Designing a minibinder against an NAD(P)-binding domain

The target is an NAD(P)-binding domain-containing protein from a bilaterian animal, and the sequence used here may be just one domain of it. Its binding site joins a hydrophobic, largely helical patch to loops that offer backbone hydrogen bonds, polar side chains and an arginine.

Target sequence: MKIALLGATGPSGLQVVKEALARGHVITALVRNPEKLTEKHERLKVVTANMYDADEMAPHFEGQDAVLSCLGTSPSWFSIWTITFYTDTAKPIVEAMRKAKVSRLVFMASWYTKYDRSDPFIINWVLKPLFLGQSLHNMGQMEDYLDQECADIAYTSVRPPQLVDTDTSGKPVLAEVSQSIRSPGKRFVCCRRDVARFMLDAAEKREYIRKCVAIASG

Starting binder, 66 residues: GKVKDLAKLFFDYMKKREENPDMDPDDVWKEFMKEKAGGLVDKYKDELEKHGKDAFNQTYNLLKGQ

Co-folded model of the target and the binder:
Amino acid sequence: MKIALLGATGPSGLQVVKEALARGHVITALVRNPEKLTEKHERLKVVTANMYDADEMAPHFEGQDAVLSCLGTSPSWFSIWTITFYTDTAKPIVEAMRKAKVSRLVFMASWYTKYDRSDPFIINWVLKPLFLGQSLHNMGQMEDYLDQECADIAYTSVRPPQLVDTDTSGKPVLAEVSQSIRSPGKRFVCCRRDVARFMLDAAEKREYIRKCVAIASG
Amino acid sequence: GKVKDLAKLFFDYMKKREENPDMDPDDVWKEFMKEKAGGLVDKYKDELEKHGKDAFNQTYNLLKGQ
């Protein structure tokens, strides 16, 4: 496949680059700081682009089979300000996709983007209100924007739990169309390579179109 | 109360993760739970073991930009 990738300089985006190259794909990585991406490969093109500027991205989306995104932001951990990063980047990405006539989007979000009464007390009443509520809320707004305002975009929202840097076991990535994966007494993590494996599988097989999918390593 | 106690535990855990950036998060958690034994960890042990470890690590990862 020919893939345009955003967020390639981040730890999850780098795993997408490596996995896609291992699968024989052709990758165009759109980055702010190309010196931060040291991977070299004949099938990897690195271009500088502003992710808030649809006109800069659109030429690099032309002829691509899919757009993948591992964009994230690192807010102050005491921040009480509204976070708009996810919606502010999703809108120009969609505009660029429309200009380039590419409809397939697979992006990384997180478990818990929406309120669910059955979610753990520590999530609903401690960590979201005090630390993560603004970021997770804006991820949920991004998902809503794509679902409600972008009927022409075949999106998949990939929602991982705790990310880890261990290598994949090679087992199938667990997936549920939900906020999270639940099994009493069982813990779930996702290694970053399994996020990449799932995102690439979803793009290649055209699975989970217009769905928000909770994942975990098998 | 419970909210304040769990928030303090998260602050303490995050500090331990920052002090041990090369250590496996599972080992950091084990040391955190052992080091804080006899205090708030024991009071909330069931919550922390059932949901807290994953929630704390996911929160740390999101604060670091994934």

Binder helices 1 and 3 cover the patch, which includes target Phe121, Ile122, Val126, Leu127, Phe131 and Leu132. Helix 3 also reaches target Gln162 and Arg187. Each step makes one or two replacements in the template, the best binder so far. However plausible they seem, all structures and outcomes here are computed, not measured.

Problem 1. Does the K53R variant lose affinity for the target?

Solution. No, it is predicted to gain affinity, and it becomes the template. On helix 3, lysine and arginine both lie against target Arg187 despite the like charge. Arginines can stack their flat ends, which may make this pairing more tolerable. Elsewhere, binder Asp54 gains packing with target Gln162, while binder Phe11 leaves target Trp77.

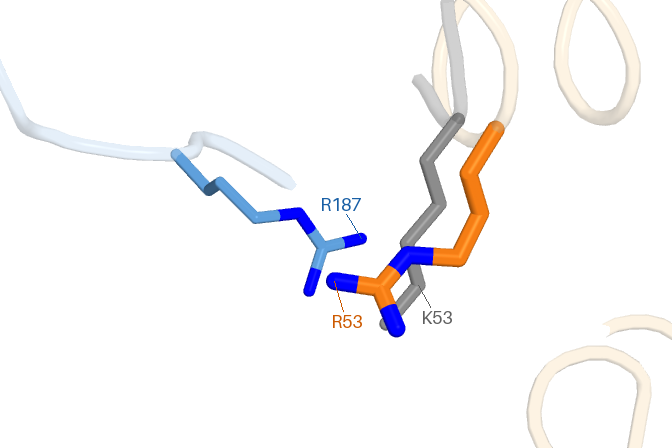
K53R beside target Arg187, with the old side chain gray, the new one orange and the target blue. The close-ups each come from a single predicted structure, whose polar contacts are dashed; the text counts only contacts that most of the models share.

Problem 2. If we introduce Q66R, should we expect the binder to improve?

Solution. No, expect no meaningful change, so Gln66 stays. At the binder's tail, both residues touch target Met108 and Leu163 and hydrogen-bond to the backbone of target Ala109. New hydrogen bonds from the tail's backbone to target Ser12 and Ser74 bring no evident benefit.

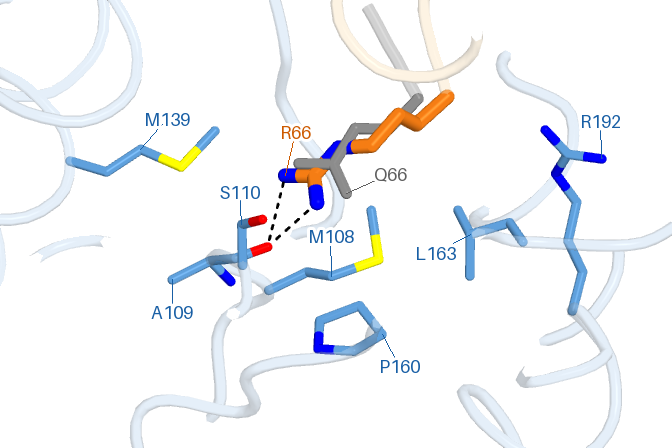
Q66R among target Met108, Ala109, Leu163 and Arg192.

Problem 3. Would L6W hurt how this binder sticks to the target?

Solution. Yes, it is predicted to hurt. Leu6, on helix 1, nestles among target Phe121, Ile122 and Val126. Tryptophan loses the first of these, and binder Val3 parts from target Val126. The large ring probably fits this patch poorly, and the template keeps leucine.

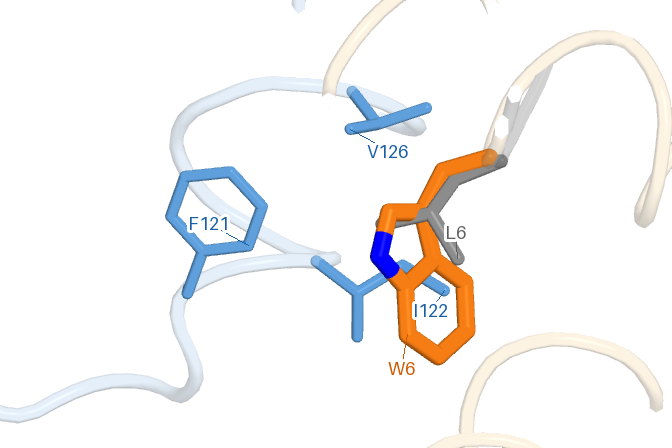
L6W with target Phe121, Ile122 and Val126.

Problem 4. Imagine a binder that differs from the template only by F10L and R53K. How would its affinity compare?

Solution. Its predicted affinity is far lower, and both replacements are dropped. No reliable bound arrangement emerges. In the template, Phe10 on helix 1 covers target Leu127 and Phe131, which a smaller leucine may fail to span. Because the pair also undoes step 1 beside target Arg187, the whole loss cannot be assigned to F10L.

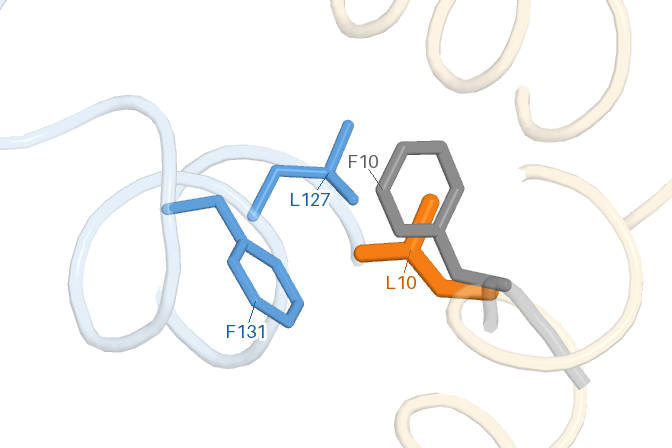
F10L with target Leu127 and Phe131.

Problem 5. Is the D26K variant predicted to be the better binder here?

Solution. No, it is predicted to be far worse, so Asp26 stays. This helix 2 residue only grazes target Arg187, yet with lysine the binder cannot be placed with confidence. The acid may offset the positive charge around that arginine or support the binder's fold, but so slight a contact cannot settle the cause.

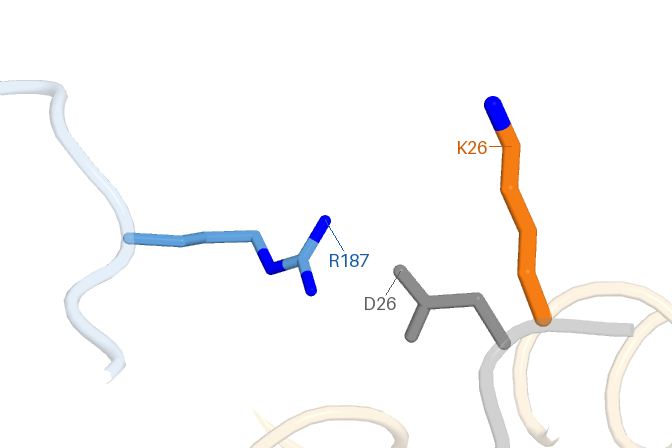
D26K near target Arg187.

Problem 6. Does the L62F variant lose affinity for the target?

Solution. Yes, a large loss is predicted, and leucine is kept. Leu62, on helix 3, rests on target Leu132. Phenylalanine also reaches target Ser135 and Met139, but binder Leu63 loses target Leu132, and binder Asp54 loses its hydrogen bond to target Gln162. The ring seems to win contacts by unseating other parts of the helix.

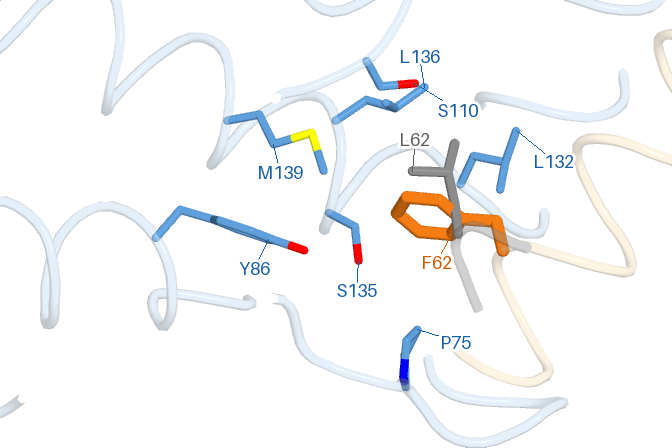
L62F among target Leu132, Ser135, Leu136 and Met139.

Problem 7. If we introduce E18Q, should we expect an improvement?

Solution. No, expect about the same binding, and the template stands. Neither residue at this helix 1 position holds a lasting contact with the target, which may be why removing the charge matters little.

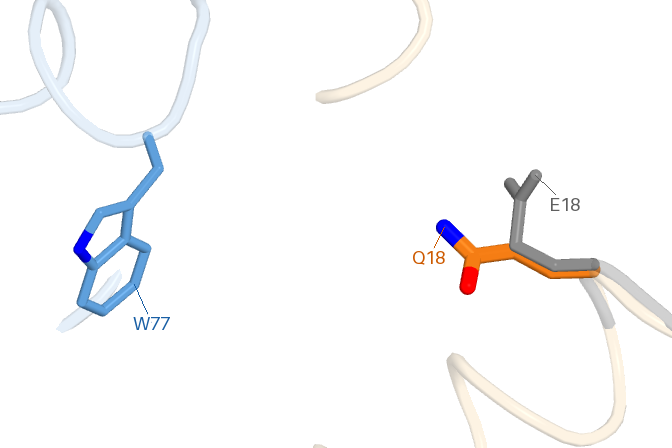
E18Q near target Trp77.

Problem 8. Would D54Q weaken the binder's hold on the target?

Solution. No, the prediction shows no real effect, and Asp54 stays. On helix 3, aspartate forms a salt bridge with target Arg187 and a hydrogen bond with target Gln162. Glutamine instead bonds to the backbone of that Gln162 and leans on target Trp111 and Pro161. One set of contacts apparently compensates for the other.

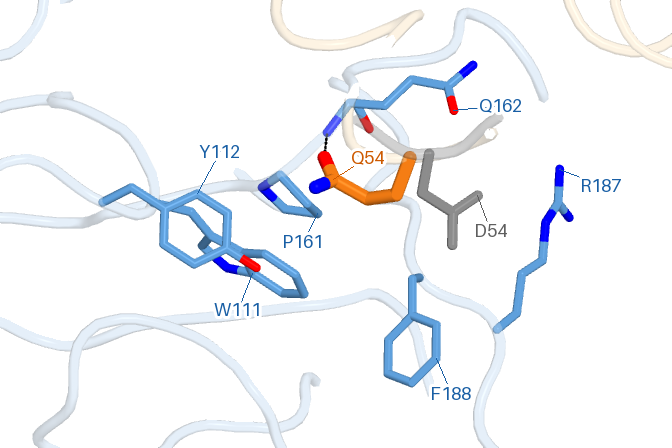
D54Q among target Trp111, Pro161, Gln162 and Arg187.

Problem 9. Imagine the template with only L6K and D26G added. How would its affinity compare?

Solution. Its computed affinity is far lower, and the pair is discarded. The variant has no dependable placement. Lysine puts a charge where binder Leu6 meets hydrophobic target Phe121, Ile122 and Val126. Glycine removes the acid near target Arg187 and may loosen helix 2. Either or both could be responsible.

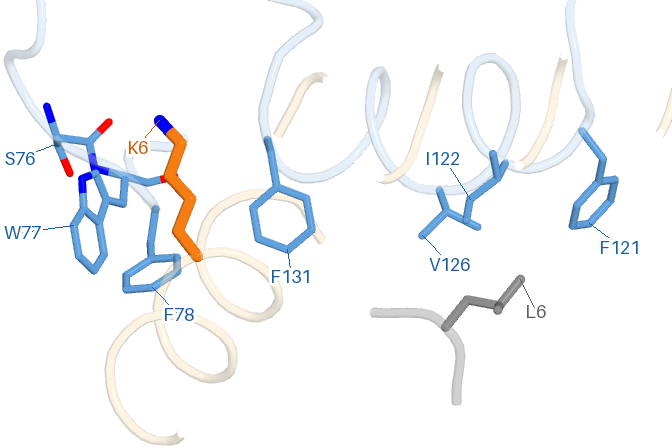
L6K, laid onto the earlier design's pose, with target Phe121, Ile122 and Val126.

Problem 10. Is the F56I variant predicted to be the better binder?

Solution. No, it is predicted to be much worse and is not kept. Phe56, on helix 3, bridges target Ile122 and Leu127, whereas isoleucine reaches only the former. Binder Asp54 also loses its hold on target Gln162. A short, branched side chain probably cannot fill the ring's space.

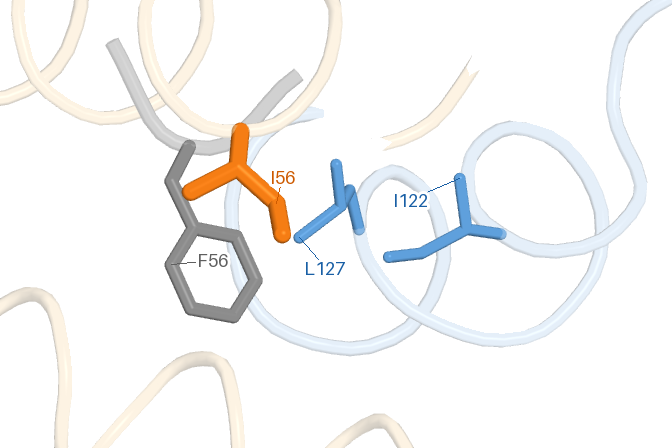
F56I with target Ile122 and Leu127.

Problem 11. Does the F56Y variant lose affinity for the target?

Solution. No, predicted affinity is preserved, though the template keeps Phe56. Tyrosine spans target Ile122 and Leu127 just as phenylalanine does. Together with step 10, this suggests that the ring's reach matters more than hydrophobicity alone.

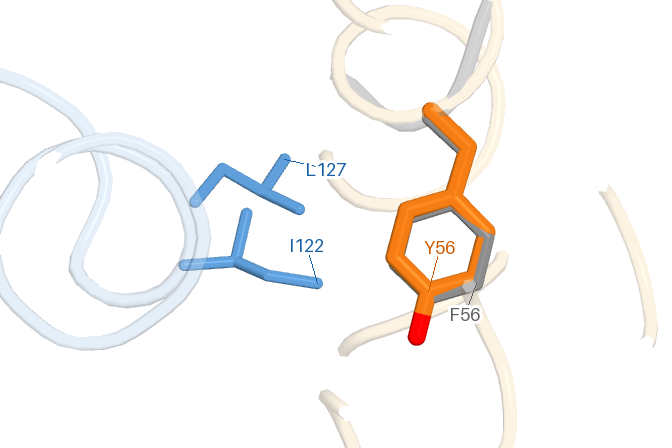
F56Y with target Ile122 and Leu127.

Problem 12. If we introduce L63S, should we expect the binder to improve?

Solution. No, expect a decline, so Leu63 remains. Near the end of helix 3, leucine covers target Phe131 and Leu132. Small, polar serine merely brushes target Ser74, Pro75 and Trp77, so lost hydrophobic packing is the likely cost.

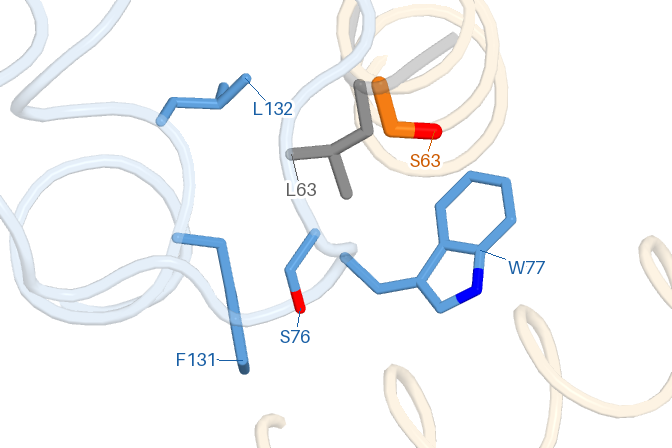
L63S with target Ser76, Trp77, Phe131 and Leu132.

Problem 13. Would M23K hurt how this binder sticks?

Solution. No, little effect is expected, and the template is unchanged. Position 23 lies in a binder loop where neither side chain steadily engages the target, so the added charge presumably faces water.

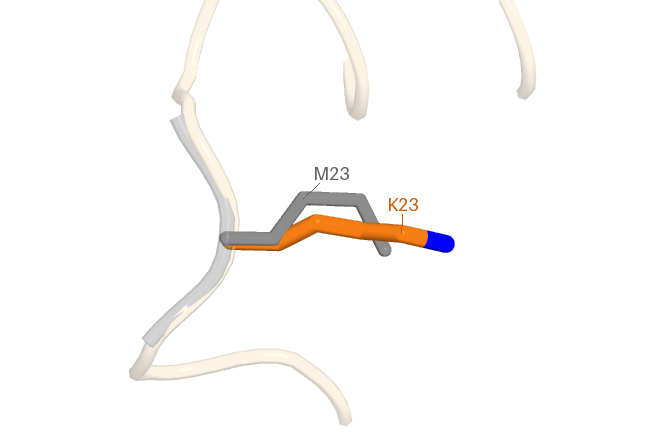
M23K, with no target residue close enough to draw.

Problem 14. Imagine a version that differs from the template only by H51Y and Q58F. How would its affinity compare?

Solution. Its predicted affinity is higher, and both helix 3 replacements enter the template. Tyr51 rests on target Pro120, as histidine does. Binder Phe58 gives up glutamine's hydrogen bond to target Ser110, keeps target Tyr112, Pro161 and Gln162, and adds target Leu132. A ring plausibly suits this partly hydrophobic recess, but neither replacement is tested alone, so the credit belongs to the pair.

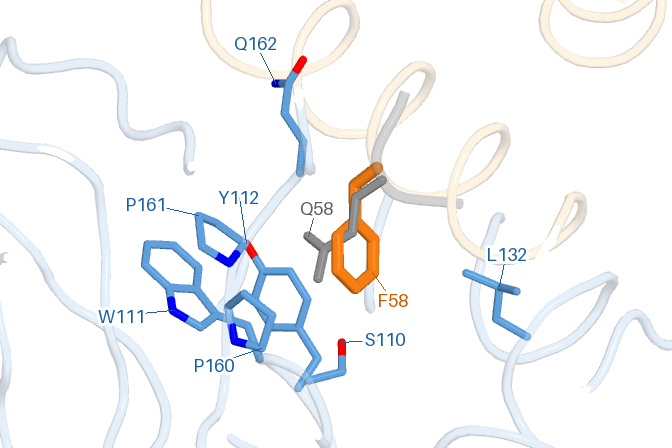
Q58F among target Ser110, Tyr112, Leu132, Pro161 and Gln162.

Problem 15. Is the A55S variant predicted to be the better binder?

Solution. No, it is predicted to be comparable, and Ala55 stays. On helix 3, serine keeps alanine's contact with target Ile123 and adds target Ile122, which binder Leu6 loses. These shifts may cancel.

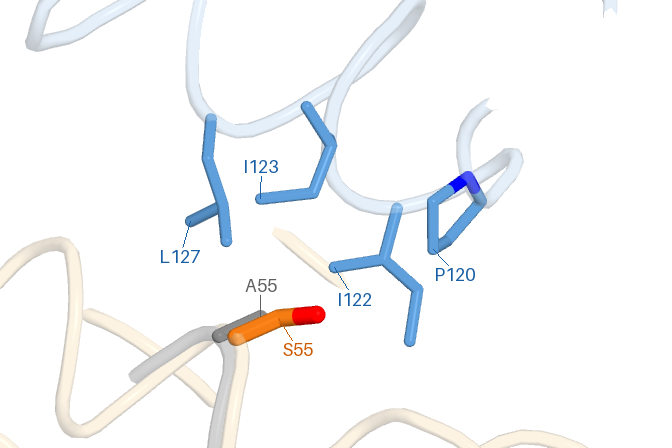
A55S with target Pro120, Ile122, Ile123 and Leu127.

Problem 16. Does the T59G variant lose affinity for the target?

Solution. No, it gains predicted affinity and becomes the template. Thr59, on helix 3, sits against target Leu127 and Leu132, while glycine scarcely reaches the latter. Binder Ala7 and Met14 now meet target Phe131, and binder Glu47 meets target Ile122, although binder Val3, Leu6 and Phe11 lose some packing. Glycine usually destabilizes a helix, but removing the side chain may let this binder settle more favorably.

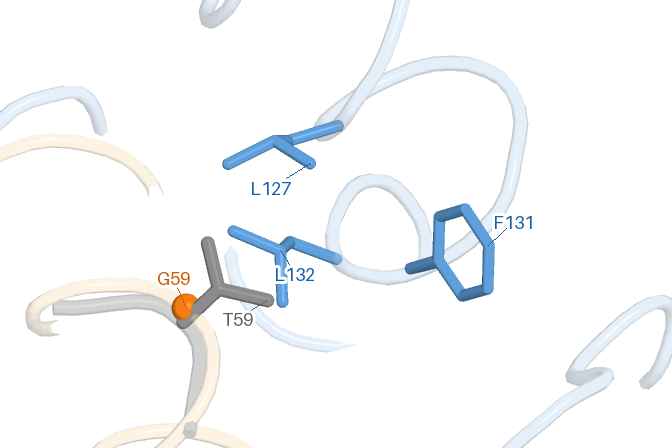
T59G with target Leu127, Phe131 and Leu132.

Problem 17. If we introduce K64E, should we expect the binder to improve?

Solution. No, expect no meaningful change, so Lys64 stays. At the end of helix 3, either residue hydrogen-bonds to target Ser74 through its own backbone, which probably explains why the charge can be reversed.

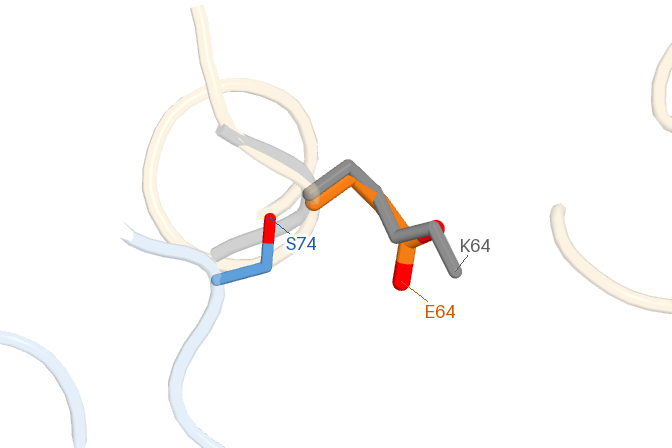
K64E beside target Ser74.

The best design carries K53R, H51Y, Q58F and T59G. It is predicted to bind far better than the starting binder, and its interface is modelled with confidence.

Final sequence: GKVKDLAKLFFDYMKKREENPDMDPDDVWKEFMKEKAGGLVDKYKDELEKYGRDAFNFGYNLLKGQ

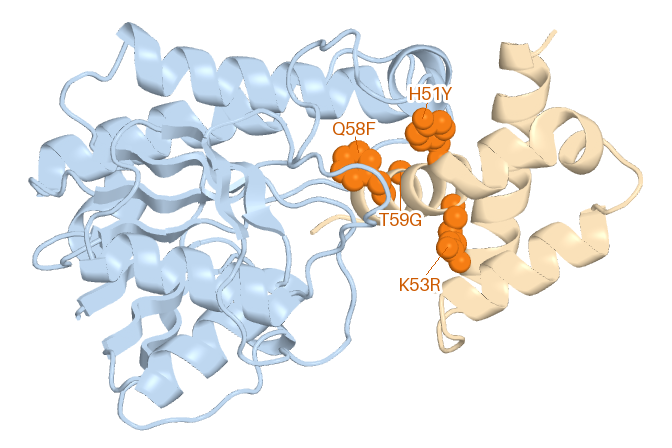
The final complex, with the target pale blue, the binder pale orange and the side chains that differ from the start as orange spheres.

Against this target, the predictions favor hydrophobic side chains of well-matched size. On binder helix 1, that means Leu6 against target Phe121 and Val126, and probably Phe10 against target Leu127 and Phe131. On helix 3, it means an aromatic ring at 56, leucines at 62 and 63 around target Leu132, glycine at 59, and the aromatic pair Tyr51 and Phe58.

Near target Arg187, the predictions prefer arginine to lysine at binder position 53 and favor keeping Asp26, while position 54 accepts aspartate or glutamine. The charge changes tried at 18, 23 and 64 make little difference. The replacements to avoid are those that put bulky rings at 6 or 62, remove the ring at 56, leave a small polar residue at 63 or reverse the charge at 26.